# Editing a minibinder against an EthD domain-containing protein

The target was an EthD domain-containing protein from Hypocreales.

Target sequence: MAQVLIVYPSGPSFDLDYYLKKHMPLVSETWTSHGLLSWDVLTFQADAPYQVQATLYWESLEAFEKAAGQEGTAKIFADIPNYTTAQAVILKGKVVGKKSD

Starting binder: QSEVERLLKEIKRLNEELEKKGMKKYKRLYEITVNNIDVMFGSEEDKVKFLKGIIKILEEILQ

Structure prediction before any mutation:
């Protein structure tokens, strides 16, 4: 299991409605058949250094890297200007501990 | 020099052309791409494919 985080710094405008209704469905459409399991989107407290985070839950980092190589990935990046000028930061995470019931 | 560097320069040039046409929202796409391309892709082949995809989209927007 792996998590890929897309984190947007505070300051620039961010169209959350577009992000949730247009951008994230595009992400699902592009990558669900390639090992993307689910996603969630967070906002943060006032004055946080980041304003929005998407967490993409993947079967593995290898699955993410393979999915990123798909033709449709460029469209995901090119959609960013439609909702923000924030400099998105992408982080690849391995889960090295968890507790589940 | 490298094919990745060449393609990144082309994206920068296309963004400048879009800005001249009043489409300033693409101004930051070059920086986002440069800052994240090594994290996203493990091979030069995949980087080239991705950058060519970006260029195609920008060219279609320009006309």
């Amino acid at each position: 299991m792996a998590q890929v985080l897309i984190v947007y710094p505070s300051g620039p405008s961010f169209d959350l409605d577009y992000y949730l209704k247009k951008h994230m469905p595009l992400v699902s459409e592009t990558w669900t058949s390639h090992g993307l399991l689910s996603w969630d989107v967070l906002t943060f407290q006032a004055d946080a250094p980041y304003q929005v985070q998407a967490t993409l839950y993947w079967e593995s980092l290898e699955a993410f890297e393979k999915a990123a190589g798909q033709e449709g990935t460029a469209k995901i990046f090119a959609d960013i200007p439609n909702y923000t000028t924030a400099q998105a930061v992408i982080l690849k995470g391995k889960v090295v501990g968890k507790k589940s019931d | 020099q490298s094919e990745v560097e060449r393609l990144l320069k082309e994206i920068k040039r296309l963004n400048e052309e879009l800005e001249k046409k009043g489409m300033k929202k693409y101004k930051r796409l070059y920086e986002i791409t440069v800052n994240n391309i090594d994290v996203m892709f493990g091979s030069e082949e995949d980087k080239v494919k991705f950058l060519k995809g970006i260029i195609k989209i920008l060219e279609e927007i320009l006309q």

All structures and changes in binding were computed predictions, and none was checked by experiment.

## Trial 1: R28D/K49L/I57L

Predicted affinity after R28D/K49L/I57L stood far below that of the starting binder, the initial baseline. In the binder's helix 3, L49 could not keep the lysine's hydrogen bond to the target's G69 backbone, and L57 held target A74 and K75 but lost A78. In helix 2, D28 gave up the arginine's light contacts. Any of these losses could have contributed.

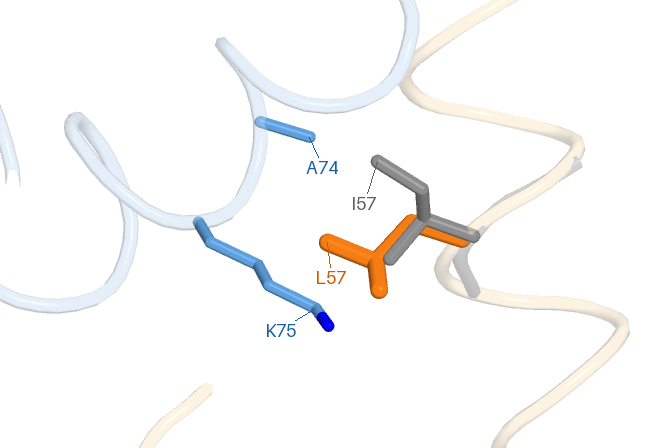
I57L beside target A74 and K75, with the old binder laid onto the new pose, the old side chain gray, the new one orange and target residues blue. Only one of the repeated predictions is pictured each time, with dashes for its possible hydrogen bonds; some don't hold up in repeat predictions, and the text doesn't count them.

## Trial 2: I32W/G53A/I54V

I32W/G53A/I54V was a setback for predicted binding. In helix 2, W32 kept the isoleucine's contacts with target F77, I80 and Q87 and added A88 and I90, while the helix 3 edits changed little. However, binder L29 left target A78, and binder E31 lost its hydrogen bond to target Q87. The bulky indole may have been awkward to accommodate.

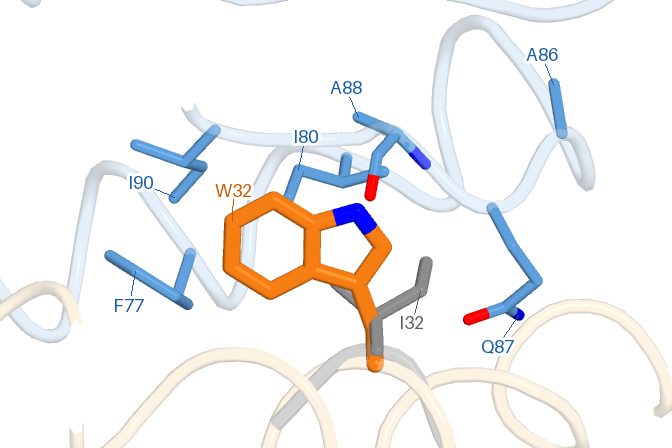
I32W among target F77, I80, Q87, A88 and I90.

## Trial 3: I32M/K49I/F50L

The I32M/K49I/F50L edits reduced computed affinity. The binder's flexible M32 no longer rested on target F77, and I49 traded the hydrogen bond to target G69 for contact with E71. Binder L50 kept the phenylalanine's partners, but the unedited N36 lost its bond to the target's A88 backbone.

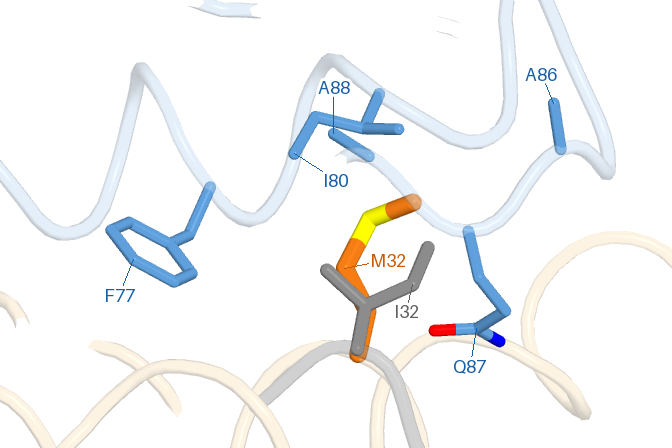
I32M near target F77, I80 and Q87.

## Trial 4: E31N/N35P

Modelled affinity after E31N/N35P fell far below the baseline's. Binder N31 only grazed target Q87, to which the glutamate had hydrogen-bonded, while P35 settled against that same residue. Proline lacks the amide hydrogen a helix relies on, so strain in helix 2 seemed a likelier cause than these small contact changes.

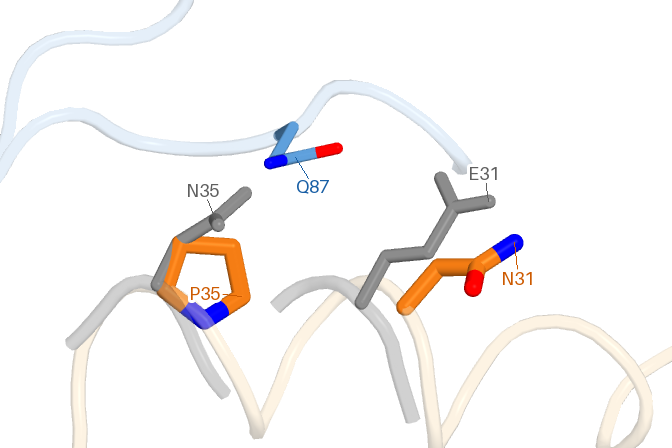
E31N and N35P beside target Q87.

## Trial 5: K25N/I32M/D46I

Introduced together, K25N/I32M/D46I were a large setback for predicted binding. Binder K25 had lain against target P81 and hydrogen-bonded to N82, whereas the shorter asparagine only brushed P81. Binder M32 gained target A88 but lost F77 and the backbone bond to Q87. Position 46 of the binder stayed peripheral.

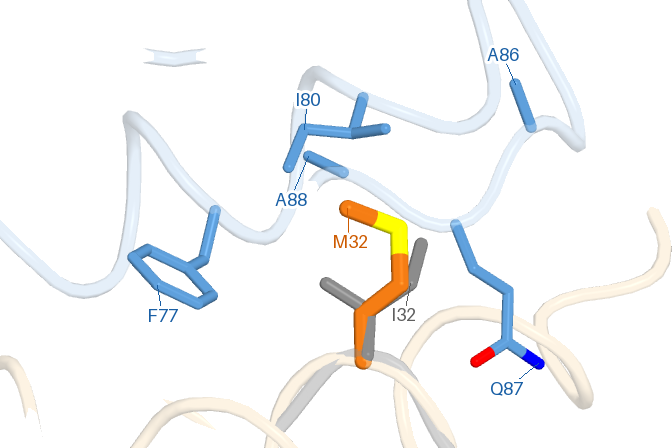
I32M with target F77, I80, Q87 and A88.

## Trial 6: N36W/M40A/G53L

The N36W/M40A/G53L edits lowered expected affinity. The amide of binder N36 had bonded to the target backbone at A88 and I90; tryptophan offered only packing, against target I6, F77 and I90. Binder A40 was too short to fill the methionine's place against target F64, F77 and I90. New contact between binder L53 and target E71 apparently did not compensate.

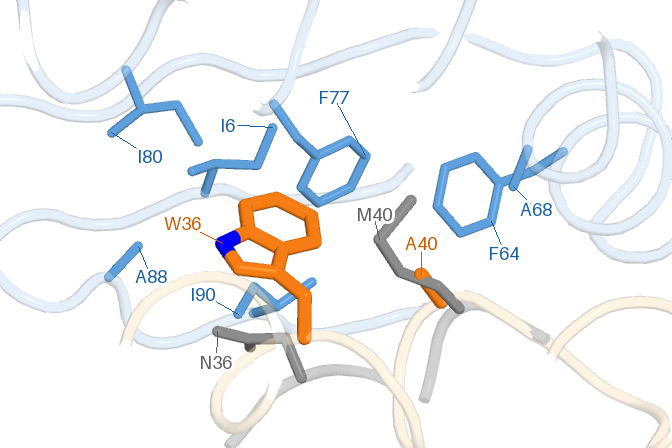
N36W and M40A among target I6, F64, F77, A88 and I90.

## Trial 7: T33K/F41W

Predicted affinity after T33K/F41W was far below the baseline's. Binder T33 had sat at the edge of target F77, and the loop residue F41 had covered target A68. The edited binder could not be placed reliably, so no new contacts were available to explain the drop.

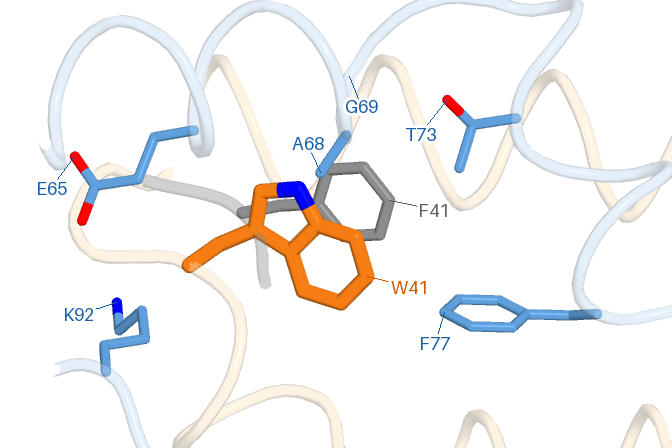
F41W with target E65, A68, G69, T73, F77 and K92.

## Trial 8: I32L/T33V

I32L/T33V was an improvement for predicted binding, and both edits entered the baseline. Binder L32 kept the isoleucine's contacts and added target A88, while V33 made no lasting contact. Binder R28 gained a backbone hydrogen bond to target Q87, although binder L29 and E31 lost their holds on target A78 and Q87. Leucine may have fitted better, or valine may have helped the fold; the pair could not be separated.

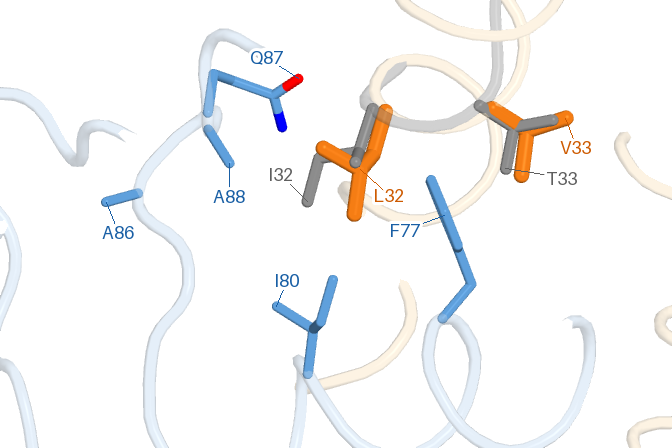
I32L and T33V near target F77, I80, Q87 and A88.

## Trial 9: L32A/I57L

The L32A/I57L edits sharply reduced computed affinity. Binder A32 retained only target F77, and L57 again lost target A78. The hydrogen bonds from binder R28 and N36 also disappeared, suggesting that helix 2 sat differently against the target.

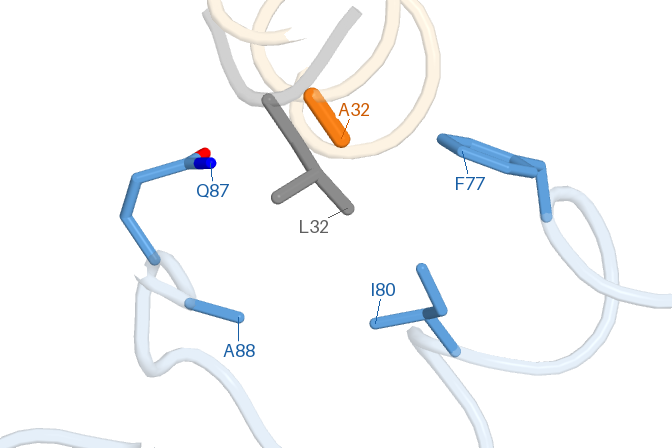
L32A facing target F77, I80, Q87 and A88.

## Trial 10: F41Q/K49I

Modelled affinity after F41Q/K49I stood below the baseline's. Binder Q41 stayed on target A68 and added hydrogen bonds to the A68 and G69 backbone, while binder I49 met target E71. These gains did not explain the decline, though exposed hydrogen bonds often earn little because water competes for them.

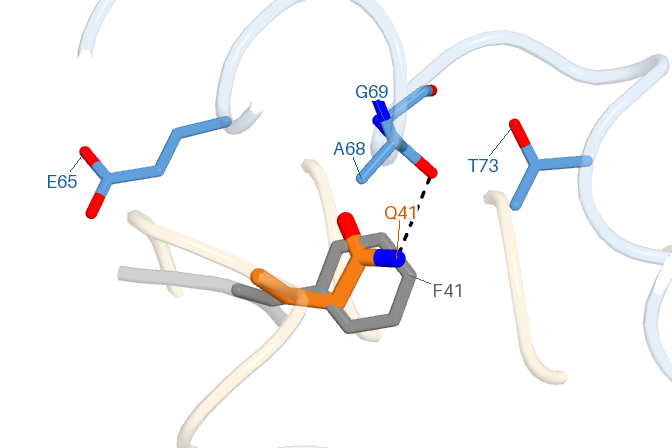
F41Q beside target A68 and G69.

## Trial 11: F41Y/I57V

F41Y/I57V was a large setback for predicted binding. Binder Y41 added a hydrogen bond to the target's A68 backbone, while the shorter V57 kept target K75 and A78 but lost A74. Like leucine, valine covered only part of the helical surface that isoleucine spanned, which may have mattered.

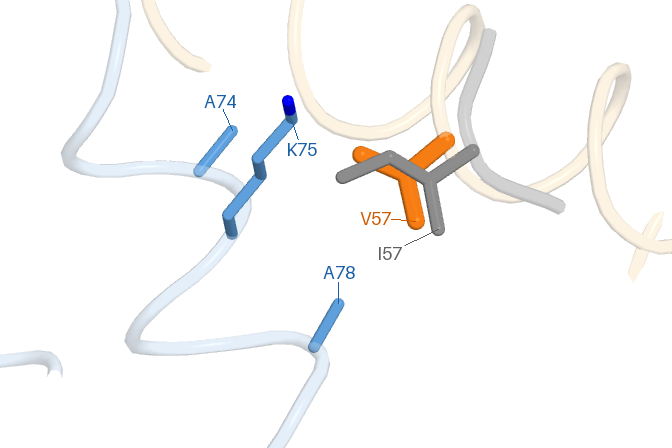
I57V against target A74, K75 and A78.

## Trial 12: N36M/F50W

The N36M/F50W edits greatly weakened expected affinity. Binder M36 lay against target F77, A88 and I90 but had no amide to bond with their backbone. Binder W50 found no new partners despite its bulk, and L32 lost target F77 and A88. Both missing hydrogen bonds and crowding were plausible causes.

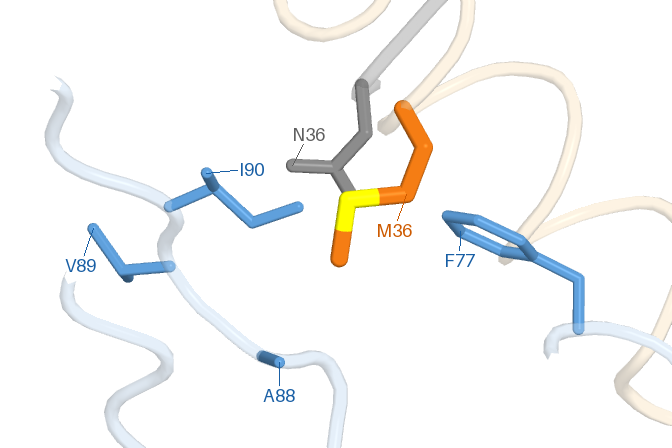
N36M near target F77, A88, V89 and I90.

## Trial 13: R28S/I54L

Predicted affinity after R28S/I54L rose above the baseline's, and both edits were carried forward. The binder's small S28 kept the backbone bond to target Q87 and tucked against T85. In helix 3, L54 reached target A78 where isoleucine had met A74. Either change could have improved the fit.

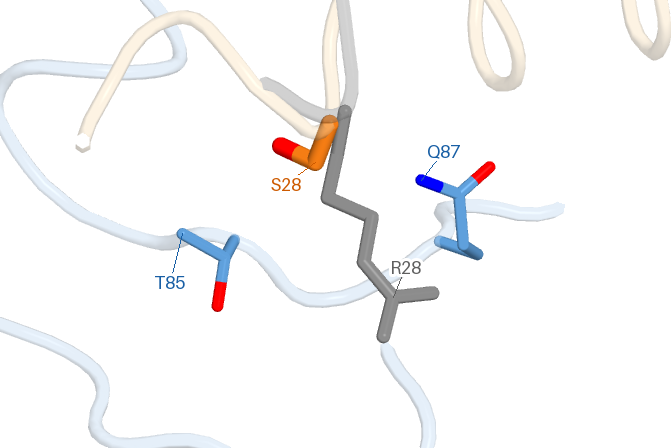
R28S beside target T85 and Q87.

## Trial 14: F41M/F50V

F41M/F50V was about neutral for predicted binding and was not kept. Binder M41 retained target A68, binder V50 retained target T73, A74 and F77, and both added target G69. Nonpolar cover without aromatic rings appeared sufficient, at least in this combination.

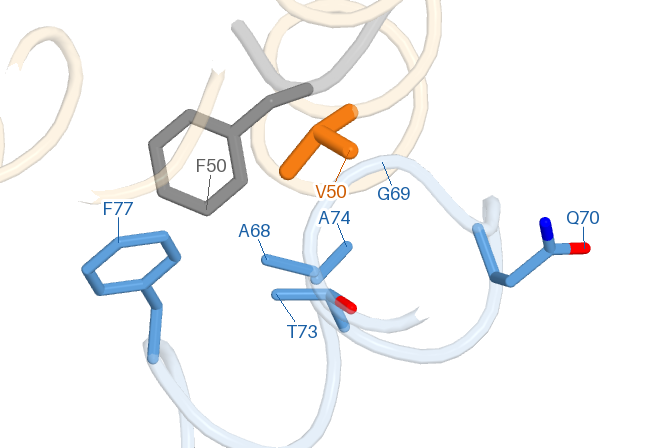
F50V among target G69, T73, A74 and F77.

## Trial 15: S28T/L32Y

The S28T/L32Y edits reduced computed affinity. Binder T28 bonded to the target's T85 backbone and Y32 kept the leucine's packing, but both lost their backbone bonds to target Q87. Binder N36 also lost its bond to target I90. As with tryptophan, a large ring at position 32 may have disturbed its neighbours.

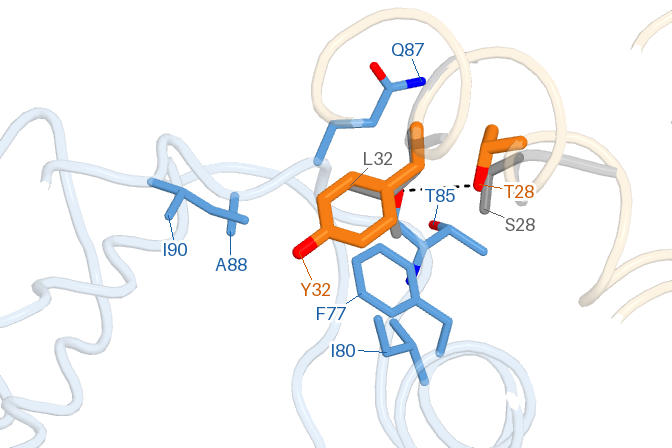
L32Y and S28T with target F77, I80, T85, Q87 and A88.

## Trial 16: L32N/V39L/M40A

Modelled affinity after L32N/V39L/M40A lay far below the baseline's. Binder N32 left target F77 and I80 and bonded to the A86 and A88 backbone. Binder L39 lost the valine's packing against target I90 and K92, and A40 again vacated the target's F64, F77 and I90 patch. Uncovering that hydrophobic surface probably contributed.

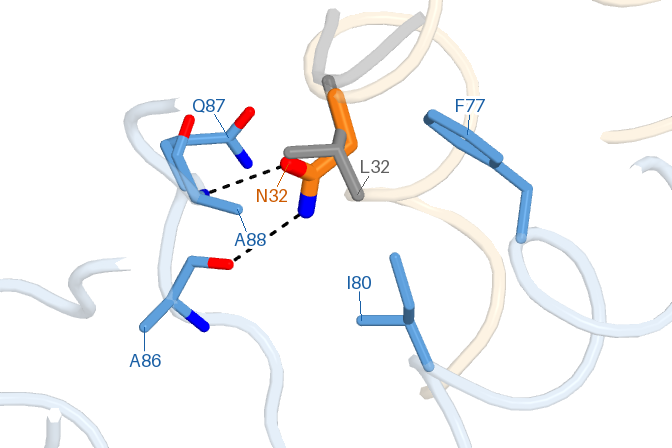
L32N near target F77, I80, A86, Q87 and A88.

## Trial 17: F50W/G53I

F50W/G53I was a large setback for predicted binding. Binder W50 kept the same partners, and I53 pressed against target E71 and A74 where glycine had hardly reached. Meanwhile binder M40 lost target F64, and binder K49 lost its bond to target G69. Extra bulk on helix 3 may have shifted the binder.

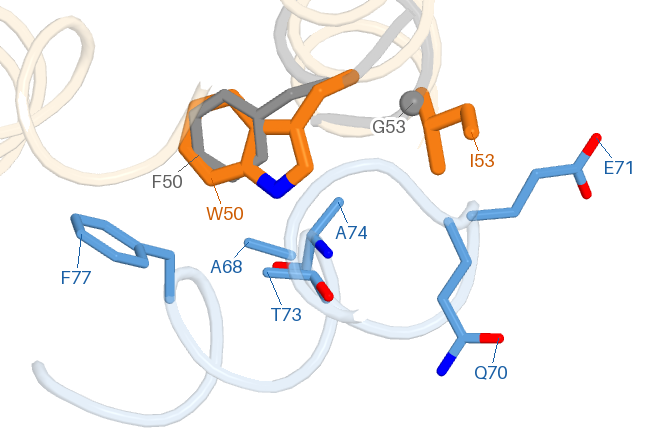
F50W and G53I against target E71, T73, A74 and F77.

## Trial 18: L18M/E31F/L32T

The L18M/E31F/L32T edits enhanced computed affinity, and all three entered the baseline. Binder F31 replaced a charged side chain with a ring against target Q87, T32 only skimmed the leucine's former partners, and M18, in helix 1, made no lasting target contact. Binder S28 moved its hydrogen bond from target Q87 to the T85 backbone, and binder L29 gained target P81. Helix 2 may have seated better, but the contacts did not clearly explain the gain.

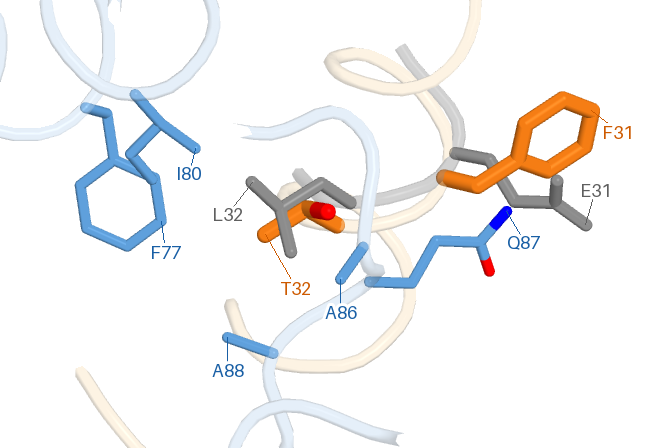
L32T and E31F with target F77, I80, A86, Q87 and A88.

## Trial 19: M40E/K49V/F50N

Predicted affinity after M40E/K49V/F50N stood far below the baseline's. Binder E40 put a carboxylate against target F64 and F77, probably a costly place to bury charge. Binder V49 lost target G69 and E71, and binder N50 exchanged packing on target T73, A74 and F77 for a bond to the A68 backbone.

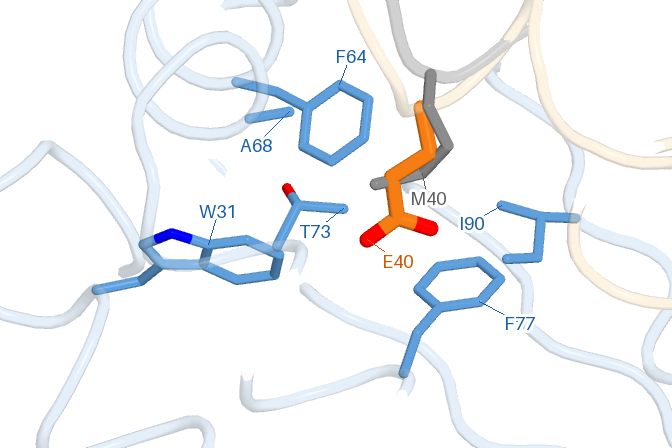
M40E among target W31, F64, T73, F77 and I90.

## The final design: L18M/R28S/E31F/I32T/T33V/I54L

The best design came from trial 18 and included the edits from trials 8 and 13. Its predicted binding was far better than the starting binder's, and its interface was modelled with confidence.

Final sequence: QSEVERLLKEIKRLNEEMEKKGMKKYKSLYFTVVNNIDVMFGSEEDKVKFLKGLIKILEEILQ

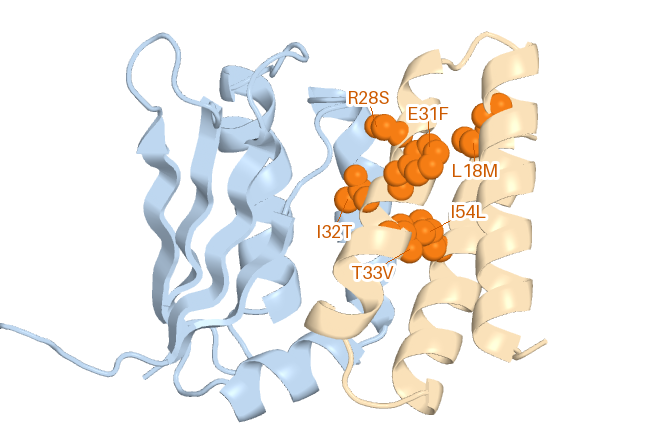
The final complex, with the target pale blue, the binder pale orange and side chains that differ from the start as orange spheres.

## What the target wanted from a binder

Because edits always came in groups, preferences at single positions remained inferences. On helix 2, the predictions favored an amide at binder N36 to bond with the target's A88 and I90 backbone, next to nonpolar V39 and M40 covering target F64, F77, I90 and K92. Earlier in that helix, they favored a long K25 reaching target N82, a small S28 at target T85 and an aromatic F31 on target Q87. Binder position 32 did best with leucine or threonine; designs with alanine, asparagine, methionine or a large ring there all fell back.

In the binder's loop and helix 3, the predictions favored nonpolar residues at 41 and 50, lysine at 49 for the target's G69 backbone, leucine at 54 for target A78, and isoleucine at 57 to span target A74, K75 and A78. They disfavored designs with proline inside helix 2, alanine or a charge at binder position 40, tryptophan at 50, bulk at 53, or packing in place of the hydrogen bonds of N36.